Interviewer: The target is endoribonuclease YbeY, from unclassified Acidobacteriota.

Target sequence: MSESQKTIVSEIISREGLTGLPDSDSWTAFLQDISVGLELPGSEKCCVEILFTDNEEIHKLNRDYRNKDQVTDVLSFTDGDILPETDEIFLGSVVISVERAEEQAVEIGHTLEEELKFLVLHGLLHLLGYDHEADNGEMAAVQREIKEALPVHFQGVE

Starting minibinder sequence: EILRFRLFRRSNYIWLTVRVDDDVYKIYFSIKRNRRNGDDDDDDDYKVTIYFKNPDGELVKVFTIYLDADDLEDLLSFLEFLEDLFRR

Folding the sequences together gives this model.
Amino acid sequence: MSESQKTIVSEIISREGLTGLPDSDSWTAFLQDISVGLELPGSEKCCVEILFTDNEEIHKLNRDYRNKDQVTDVLSFTDGDILPETDEIFLGSVVISVERAEEQAVEIGHTLEEELKFLVLHGLLHLLGYDHEADNGEMAAVQREIKEALPVHFQGVE
Amino acid sequence: EILRFRLFRRSNYIWLTVRVDDDVYKIYFSIKRNRRNGDDDDDDDYKVTIYFKNPDGELVKVFTIYLDADDLEDLLSFLEFLEDLFRR
């Protein structure tokens, strides 16, 4: 494939005290790899904020923005604005509880890195307009295609 | 009537969203350095263009200010303070 491809660039934010997270080069490579399987808006670039945090912060966000007084593993906050005088679209934010991801990785039997990659993909699909609770399986199909195409990132992920 | 601030960064842009109840306002700061080559002025001047969007997504005000490095640092610190204060 030699044709120009739209890309996702990220701003990664990690709260203090979190350990075992992939470095920024790993996230850059991952986002480039999954971009091949995504229908991205705009002309050349989209940007996303990815926030790795703890249960306390994601609980507050879930309560304050979703009216759900509970911890969750991932939240997505869709935006879609174009950065003024550019053609770059800010997709929004994906917020991930690393504590919840650690628990899920143990429960499922794969690595924290694999779980975090799955949660980022999942949250990103929500920013792109997918909704697995209201669709006819389209989100699950895209997730499966990407996971099957990229075993290096998703070896143990179902 | 809940007031929330979120601060984002990308490239030469910093922006914040201000949520008042269901209304979301956006303020973008485009920051470009005006470093003059070979000049004795060792102060960095920054051209800061400010874009204000209302909840309908309309750009209702655009203006430019010029800040030296100290004033820019003060502005950025204040924005970060506001985000932290309202994050709770």
């Amino acid at each position: 494939m030699s044709e120009s491809q739209k890309t996702i660039v990220s701003e990664i934010i990690s709260r203090e005290g979190l350990t075992g997270l992939p470095d920024s080069d790993s996230w850059t490579a991952f986002l480039q790899d999954i971009s091949v399987g995504l229908e991205l808006p705009g002309s050349e670039k989209c940007c996303v904020e990815i926030l790795f945090t703890d249960n306390e912060e994601i609980h507050k966000l879930n309560r304050d923005y979703r009216n759900k007084d509970q911890v969750t593993d991932v939240l997505s906050f869709t935006d879609g604005d174009i950065l003024p005088e550019t053609d770059e679209i800010f997709l929004g934010s994906v917020v991930i509880s690393v504590e919840r991801a650690e628990e899920q990785a143990v429960e499922i039997g794969h690595t924290l890195e694999e779980e975090l990659k799955f949660l980022v993909l999942h949250g990103l699909l929500h920013l792109l307009g997918y909704d697995h609770e209201a669709d006819n399986g389209e989100m699950a199909a895209v997730q499966r295609e990407i996971k099957e195409a990229l075993p290096v990132h998703f070896q143990g992920v179902e | 009537e809940i007031l929330r601030f979120r601060l984002f960064r990308r490239s030469n842009y910093i922006w914040l969203t201000v949520r008042v109840d269901d209304d979301v306002y956006k303020i973008y700061f485009s920051i470009k350095r005006n470093r003059r080559n070979g000049d004795d002025d060792d102060d960095d001047d920054y051209k800061v263009t400010i874009y204000f969007k209302n909840p309908d997504g309309e750009l209702v005000k655009v203006f430019t200010i010029y800040l030296d490095a100290d004033d820019l640092e003060d502005l950025l610190s204040f924005l970060e303070f506001l985000e932290d204060l309202f994050r709770r």

Designer: Every structure and binding outcome here is predicted rather than measured.

Interviewer: In the first round, the binder mutations F8->M/R87->A would impair recognition of the target. True?

Designer: True, predicted recognition is impaired. Binder F8 rests against target E49 and F90, while methionine reaches only E49. A87 trades an unfavorable approach to target R15 for a backbone hydrogen bond to K60. The lost aromatic contact may matter, but neither mutation is tested alone here. The starting design remains the template, the best so far, on which each round builds.

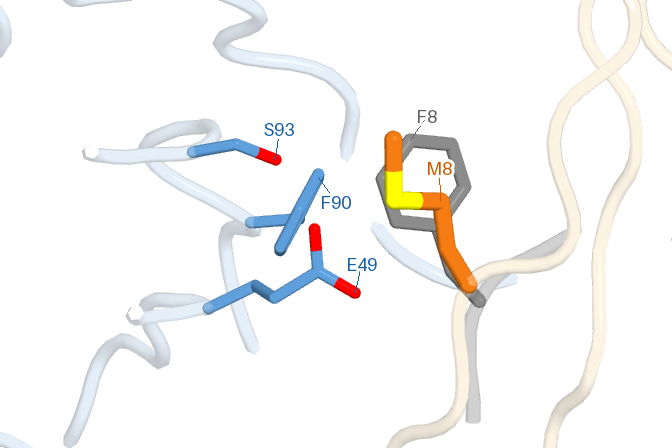
F8->M, with the old side chain in gray, the new one in orange, and target E49, F90 and S93 in blue. Here and below, any dashes link polar atoms that lie close in one sampled model; a bond that most other predictions lack is treated as absent in the text.

Interviewer: Does R4->W give the target a stronger partner than the template?

Designer: Yes, a stronger predicted partner. On the binder's first strand, R4 touches target Y65 and forms a salt bridge with D64. Tryptophan gives up D64 and lies against Y65 and F77, suggesting that covering these aromatic residues is worth more than the charge pair. This becomes the template.

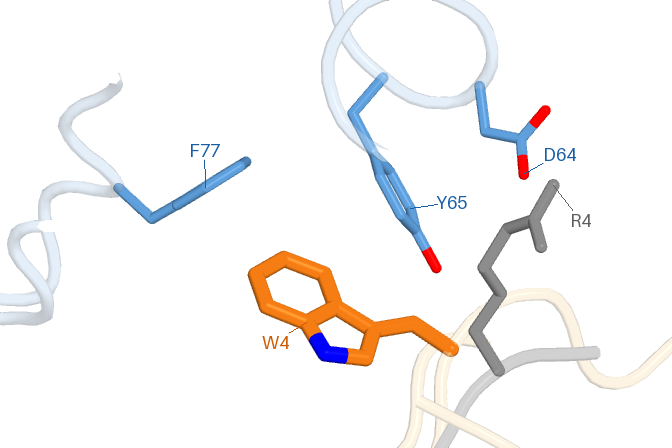
R4->W beside target D64, Y65 and F77.

Interviewer: Rank R10->Y/W15->I against the template: which binds more strongly?

Designer: The variant is predicted to be stronger. Y10, on the first strand, keeps arginine's contacts with target V9, C47 and L83, adds S10, E11 and F90, and replaces the E88 salt bridge with a hydrogen bond. On the second strand, the smaller I15 keeps target F90 but releases L83. It may make room for the tyrosine, though the credit cannot be divided. Both mutations carry forward.

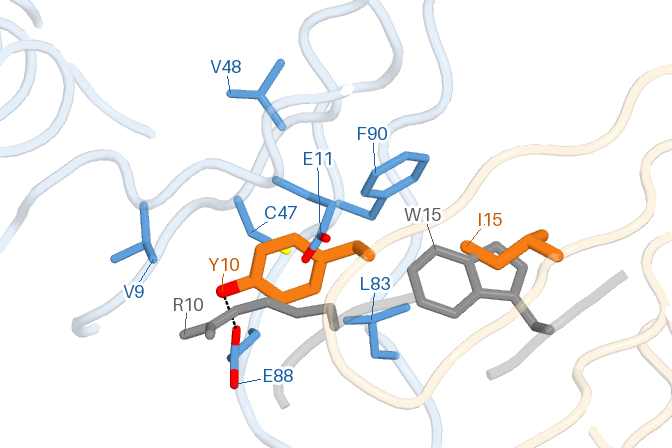
R10->Y/W15->I among target V9, E11, C47, L83, E88 and F90.

Interviewer: If we swap in F8->M alone now, does the binder hold on any differently?

Designer: Not really; the modelled hold is about the same. Binder F8 now sits against target F77, F90 and S93. Methionine keeps all of these and adds G92, so a flexible hydrophobic chain seems an adequate substitute in this setting. The template keeps F8.

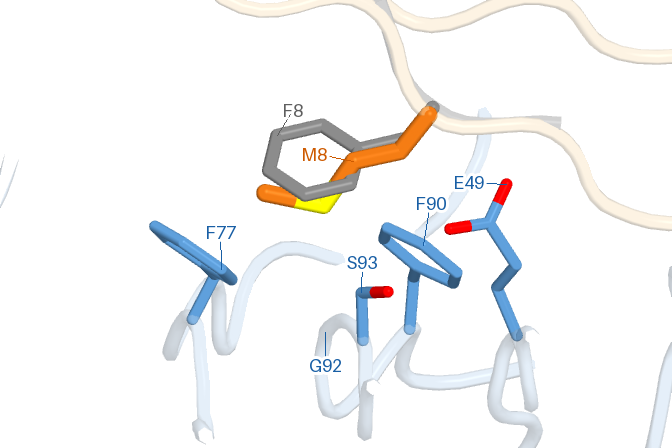
F8->M near target E49, F77, F90, G92 and S93.

Interviewer: How would you characterise the impact of R6->F/Y10->F on the bound state?

Designer: The computed bound state is destabilised. Binder F6 touches target Y65 and F77, as arginine does. F10 keeps tyrosine's packing and adds target V48, but has no hydroxyl to bond with E88. That is a plausible cost, although F6 may contribute. Neither is kept.

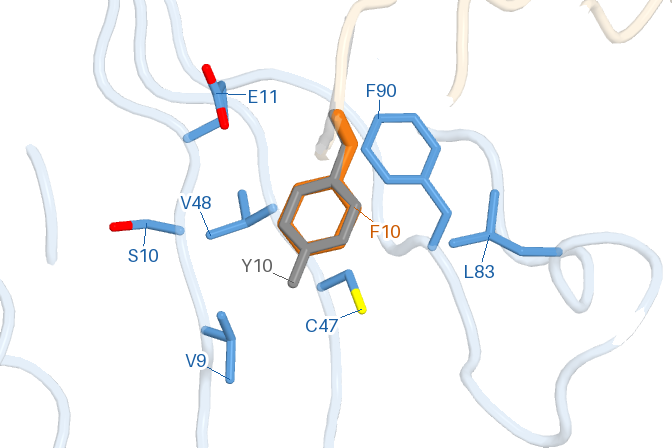
Y10->F among target V9, S10, E11, C47, V48, L83 and F90.

Interviewer: R6->L/Y51->L would impair recognition. True?

Designer: True, recognition is expected to suffer. Binder L6 preserves the contacts with target Y65 and F77. On the fourth strand, Y51 lies against target P84 and E85 and hydrogen-bonds to the latter, whereas leucine retains only P84. Losing E85 seems the likelier cause, and the template stands.

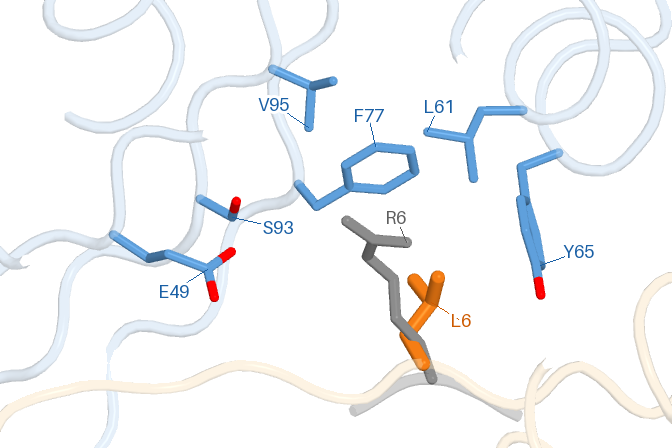
R6->L with target E49, L61, Y65, F77, S93 and V95.

Interviewer: Would S11->R/T17->A make a stronger partner than the template?

Designer: No, a far weaker one in the prediction. In a binder loop, R11 keeps the backbone hydrogen bond to target E11 and adds a salt bridge to E88, while A17 loses just a glancing contact with target D79. Elsewhere, binder Y13 and L59 stop packing against target P84. The local changes don't explain so large a drop, and the pair is discarded.

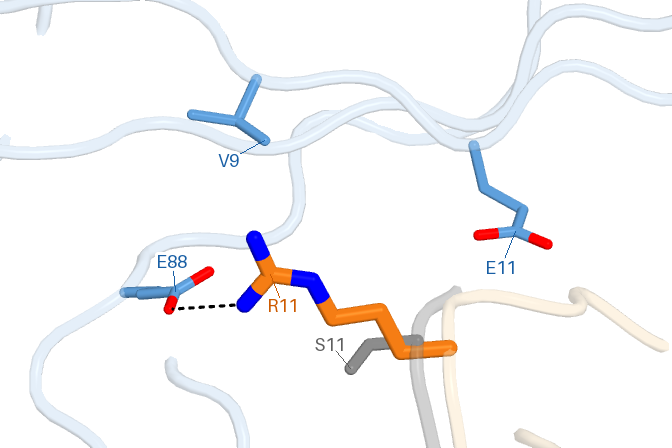
S11->R near target V9, E11 and E88.

Interviewer: Which binds more strongly, R6->I/R87->M or the template?

Designer: Neither; they are predicted to be equivalent. Binder I6 still meets target Y65 and F77, suggesting that this contact needs no positive charge. Near the binder's end, residue 87 shifts from target D64 and Y65 to K60, L61 and Y65. With no net benefit, the template stays.

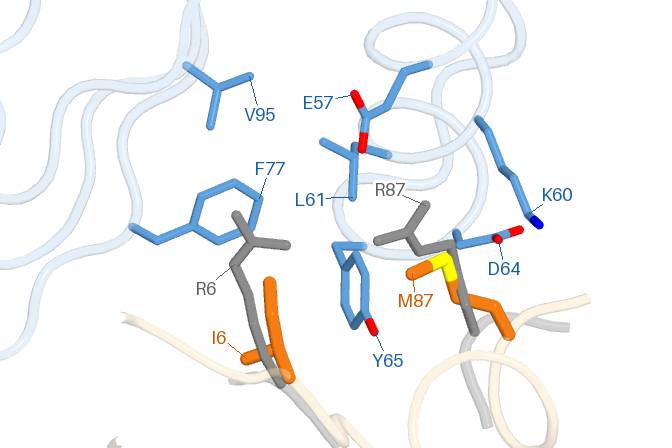
R6->I/R87->M with target K60, L61, D64, Y65 and F77.

Interviewer: With Y28->G, does the binder hold on any differently?

Designer: Yes, it loses much of its predicted hold. Y28, on the third strand, covers L83 and P84 in a target loop, and glycine has no side chain to do so. Its flexibility may also weaken the strand. New polar contacts elsewhere, including binder R6 with target E49, don't compensate. Y28 stays.

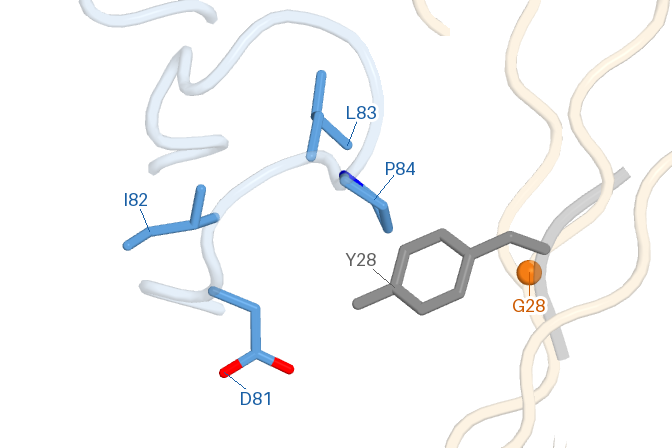
Y28->G beside target D81, I82, L83 and P84.

Interviewer: What does Y10->R/Y13->M do to the bound state?

Designer: It greatly destabilises the modelled complex. Binder R10 makes a salt bridge with target E88, but its packing shrinks to C47 alone. On the second strand, M13 still touches target P84 but loses L83, T86 and the hydrogen bond to the P84 backbone. A charge pair apparently cannot replace what these tyrosines supply together. The template is unchanged.

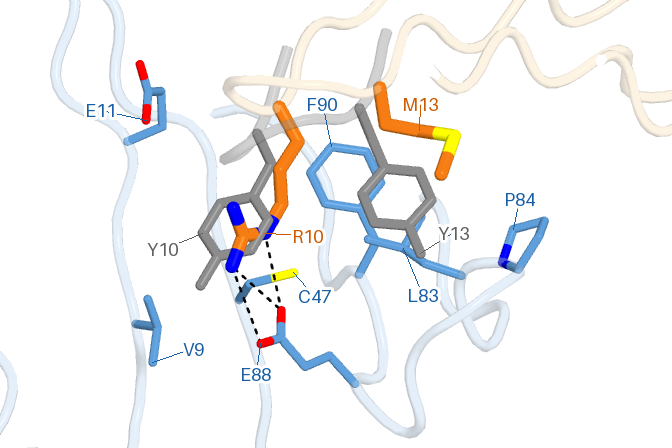
Y10->R/Y13->M among target V9, C47, L83, P84, E88 and F90.

Interviewer: K26->Y/S30->N would impair recognition. True?

Designer: True, and the predicted loss is large. K26, on the binder's third strand, forms salt bridges with target D79 and D81, while tyrosine merely rests against D79. Binder residue 30 has no lasting contact either way. Removing the charge beside those aspartates probably hurts, and binder Y10 also loses its bond to target E88. Neither mutation is retained.

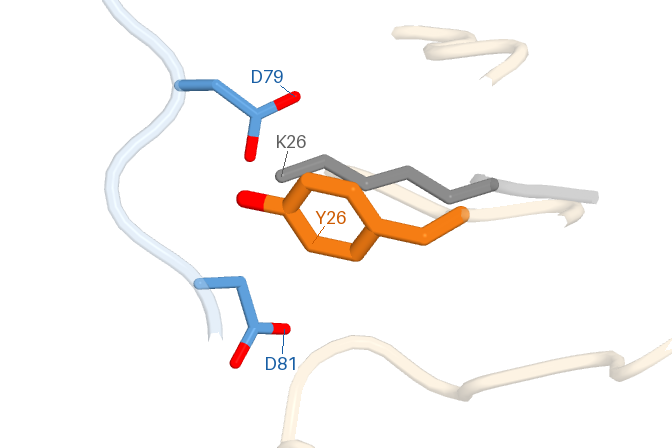
K26->Y beside target D79 and D81.

Interviewer: Does K32->I give the target a stronger partner?

Designer: No, an equivalent one by prediction. This lysine is also on the third strand, but it only grazes target E85, and isoleucine makes no consistent contact. There seems to be little to lose here. The template keeps K32.

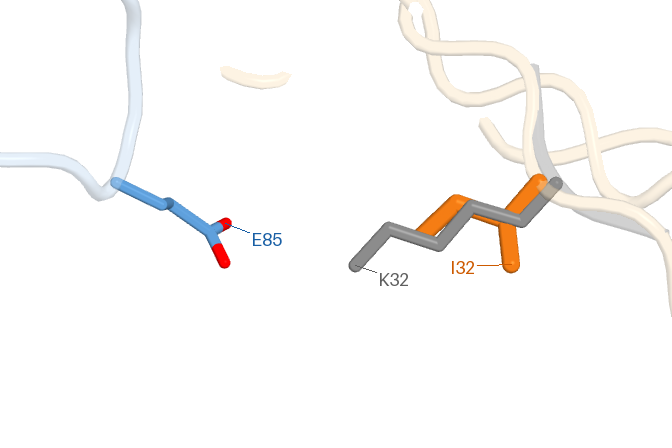
K32->I near target E85.

Interviewer: How does F5->V/K53->R rank against the template?

Designer: The variant appears stronger in the model. Binder residue 5 hydrogen-bonds to target Y65 through its backbone, which valine does too. On the fourth strand, R53 keeps lysine's packing and salt bridge with target D81 and adds a hydrogen bond to the I82 backbone. Arginine's broad, charged tip can serve both partners, which may explain the gain, though V5 could contribute. This is the new template.

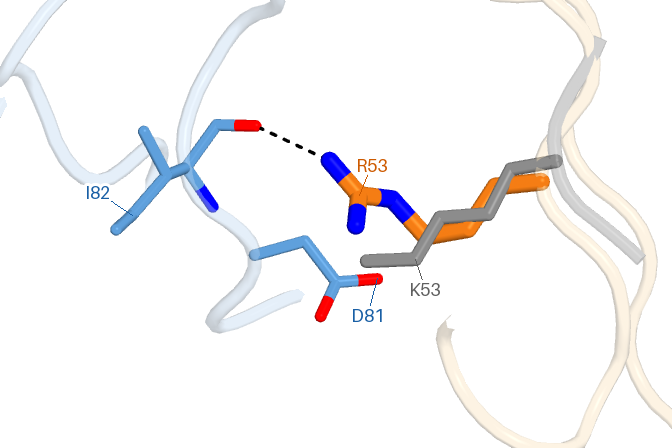
K53->R beside target D81 and I82.

Interviewer: If we swap in N37->P/N54->D, does the hold change?

Designer: Not really; predicted binding is much as before. Neither binder position, 37 in a loop or 54 on the fourth strand, engages the target steadily before or after. A salt bridge appears between binder K32 and target E85 without evident benefit, and the pair is not adopted.

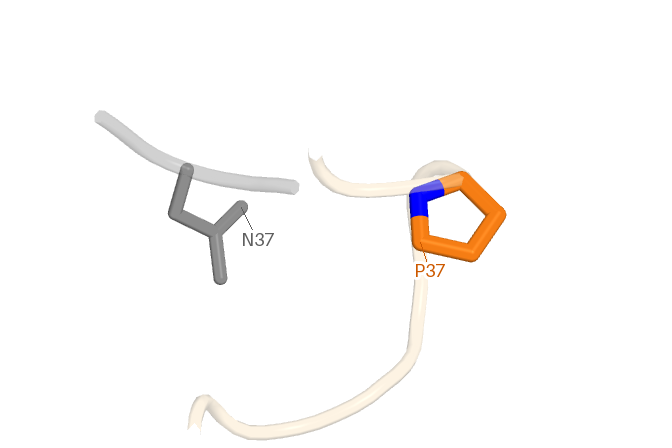
N37->P, with the old binder laid onto the new pose and no target residue close enough to draw.

Interviewer: How would you characterise the effect of R6->L/F8->M on the bound state?

Designer: Its computed stability is essentially unaltered. Binder L6 keeps target Y65 and F77, while M8 keeps F90 and S93 and exchanges F77 for G92. Tolerance of leucine here hints that Y51->L was the costly half of the earlier pair, although the background differs. The template stays.

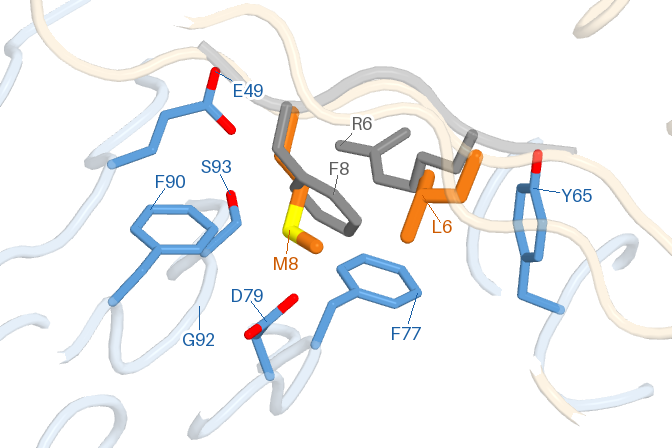
R6->L/F8->M among target Y65, F77, F90, G92 and S93.

Interviewer: Y28->L would impair recognition. True?

Designer: True, the prediction is for weaker recognition. Leucine reaches target P84 but not L83, and binder Y13 loses its bond to the P84 backbone and its contact with T86. Together with the glycine result, this suggests that leucine replaces only part of the ring's coverage. Y28 is retained.

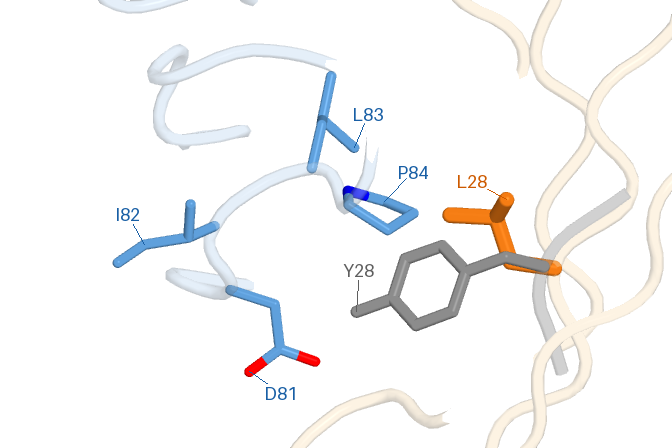
Y28->L beside target D81, I82, L83 and P84.

Interviewer: Does V5->Y/F8->I give the target a stronger partner than the template?

Designer: No, it is predicted to be far weaker. Binder Y5 keeps the backbone bond to target Y65. I8 touches target E49 and F90 but loses F77 and S93, and neighbouring binder R9 loses its backbone bond to E49. Isoleucine branches close to the backbone and may fit less well than phenylalanine or methionine, but Y5 could share the blame. Neither carries forward.

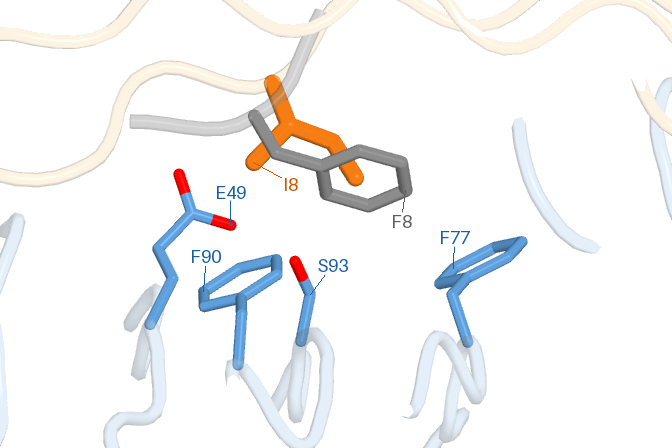
F8->I near target E49, F77, F90 and S93.

Interviewer: Which design is best overall?

Designer: The one carrying R4->W/F5->V/R10->Y/W15->I/K53->R. It is predicted to bind far better than the start, and its interface is modelled with confidence.

Final sequence: EILWVRLFRYSNYIILTVRVDDDVYKIYFSIKRNRRNGDDDDDDDYKVTIYFRNPDGELVKVFTIYLDADDLEDLLSFLEFLEDLFRR

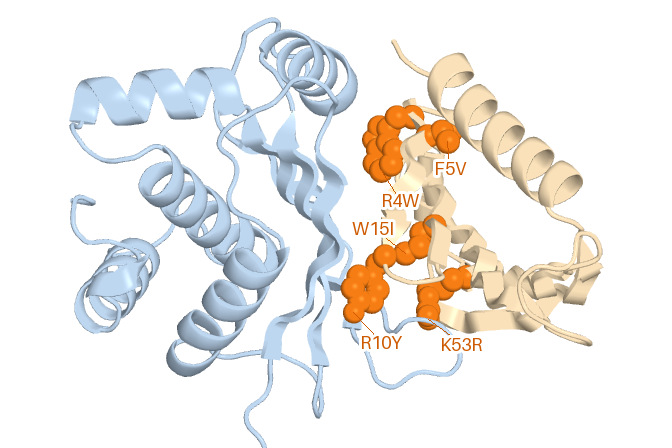
The final complex, with the target in pale blue, the binder in pale orange and side chains that differ from the start as orange spheres.

Interviewer: What does this target want from a binder?

Designer: The predictions favor broad side chains along the first strand: W4 against target Y65, F8 against target F77 and F90, and Y10, whose ring packs widely while its hydroxyl reaches target E88. Alongside Y10, the smaller I15 suffices against target F90. Binder positions 5, 9 and 11 add backbone hydrogen bonds.

Around the target loop from D79 to T86, they favor tyrosines and positive charges. Binder Y13 and Y28 cover target L83 and P84, and Y51 meets P84 and E85. Binder K26 pairs with target D79 and D81, while R53 links D81 with the I82 backbone.

Binder position 6 can accept leucine or isoleucine, and position 8 can accept methionine in the later templates, without predicted gain. Changes at 32, 37 and 54 make little difference. The clearest thing to avoid is shrinking Y28. Paired mutations also argue, less directly, against replacing the tyrosines at 10, 13 and 51, removing the charge at 26, or introducing V5->Y/F8->I or S11->R/T17->A. An added salt bridge is no guarantee of better predicted binding when packing is lost along with it.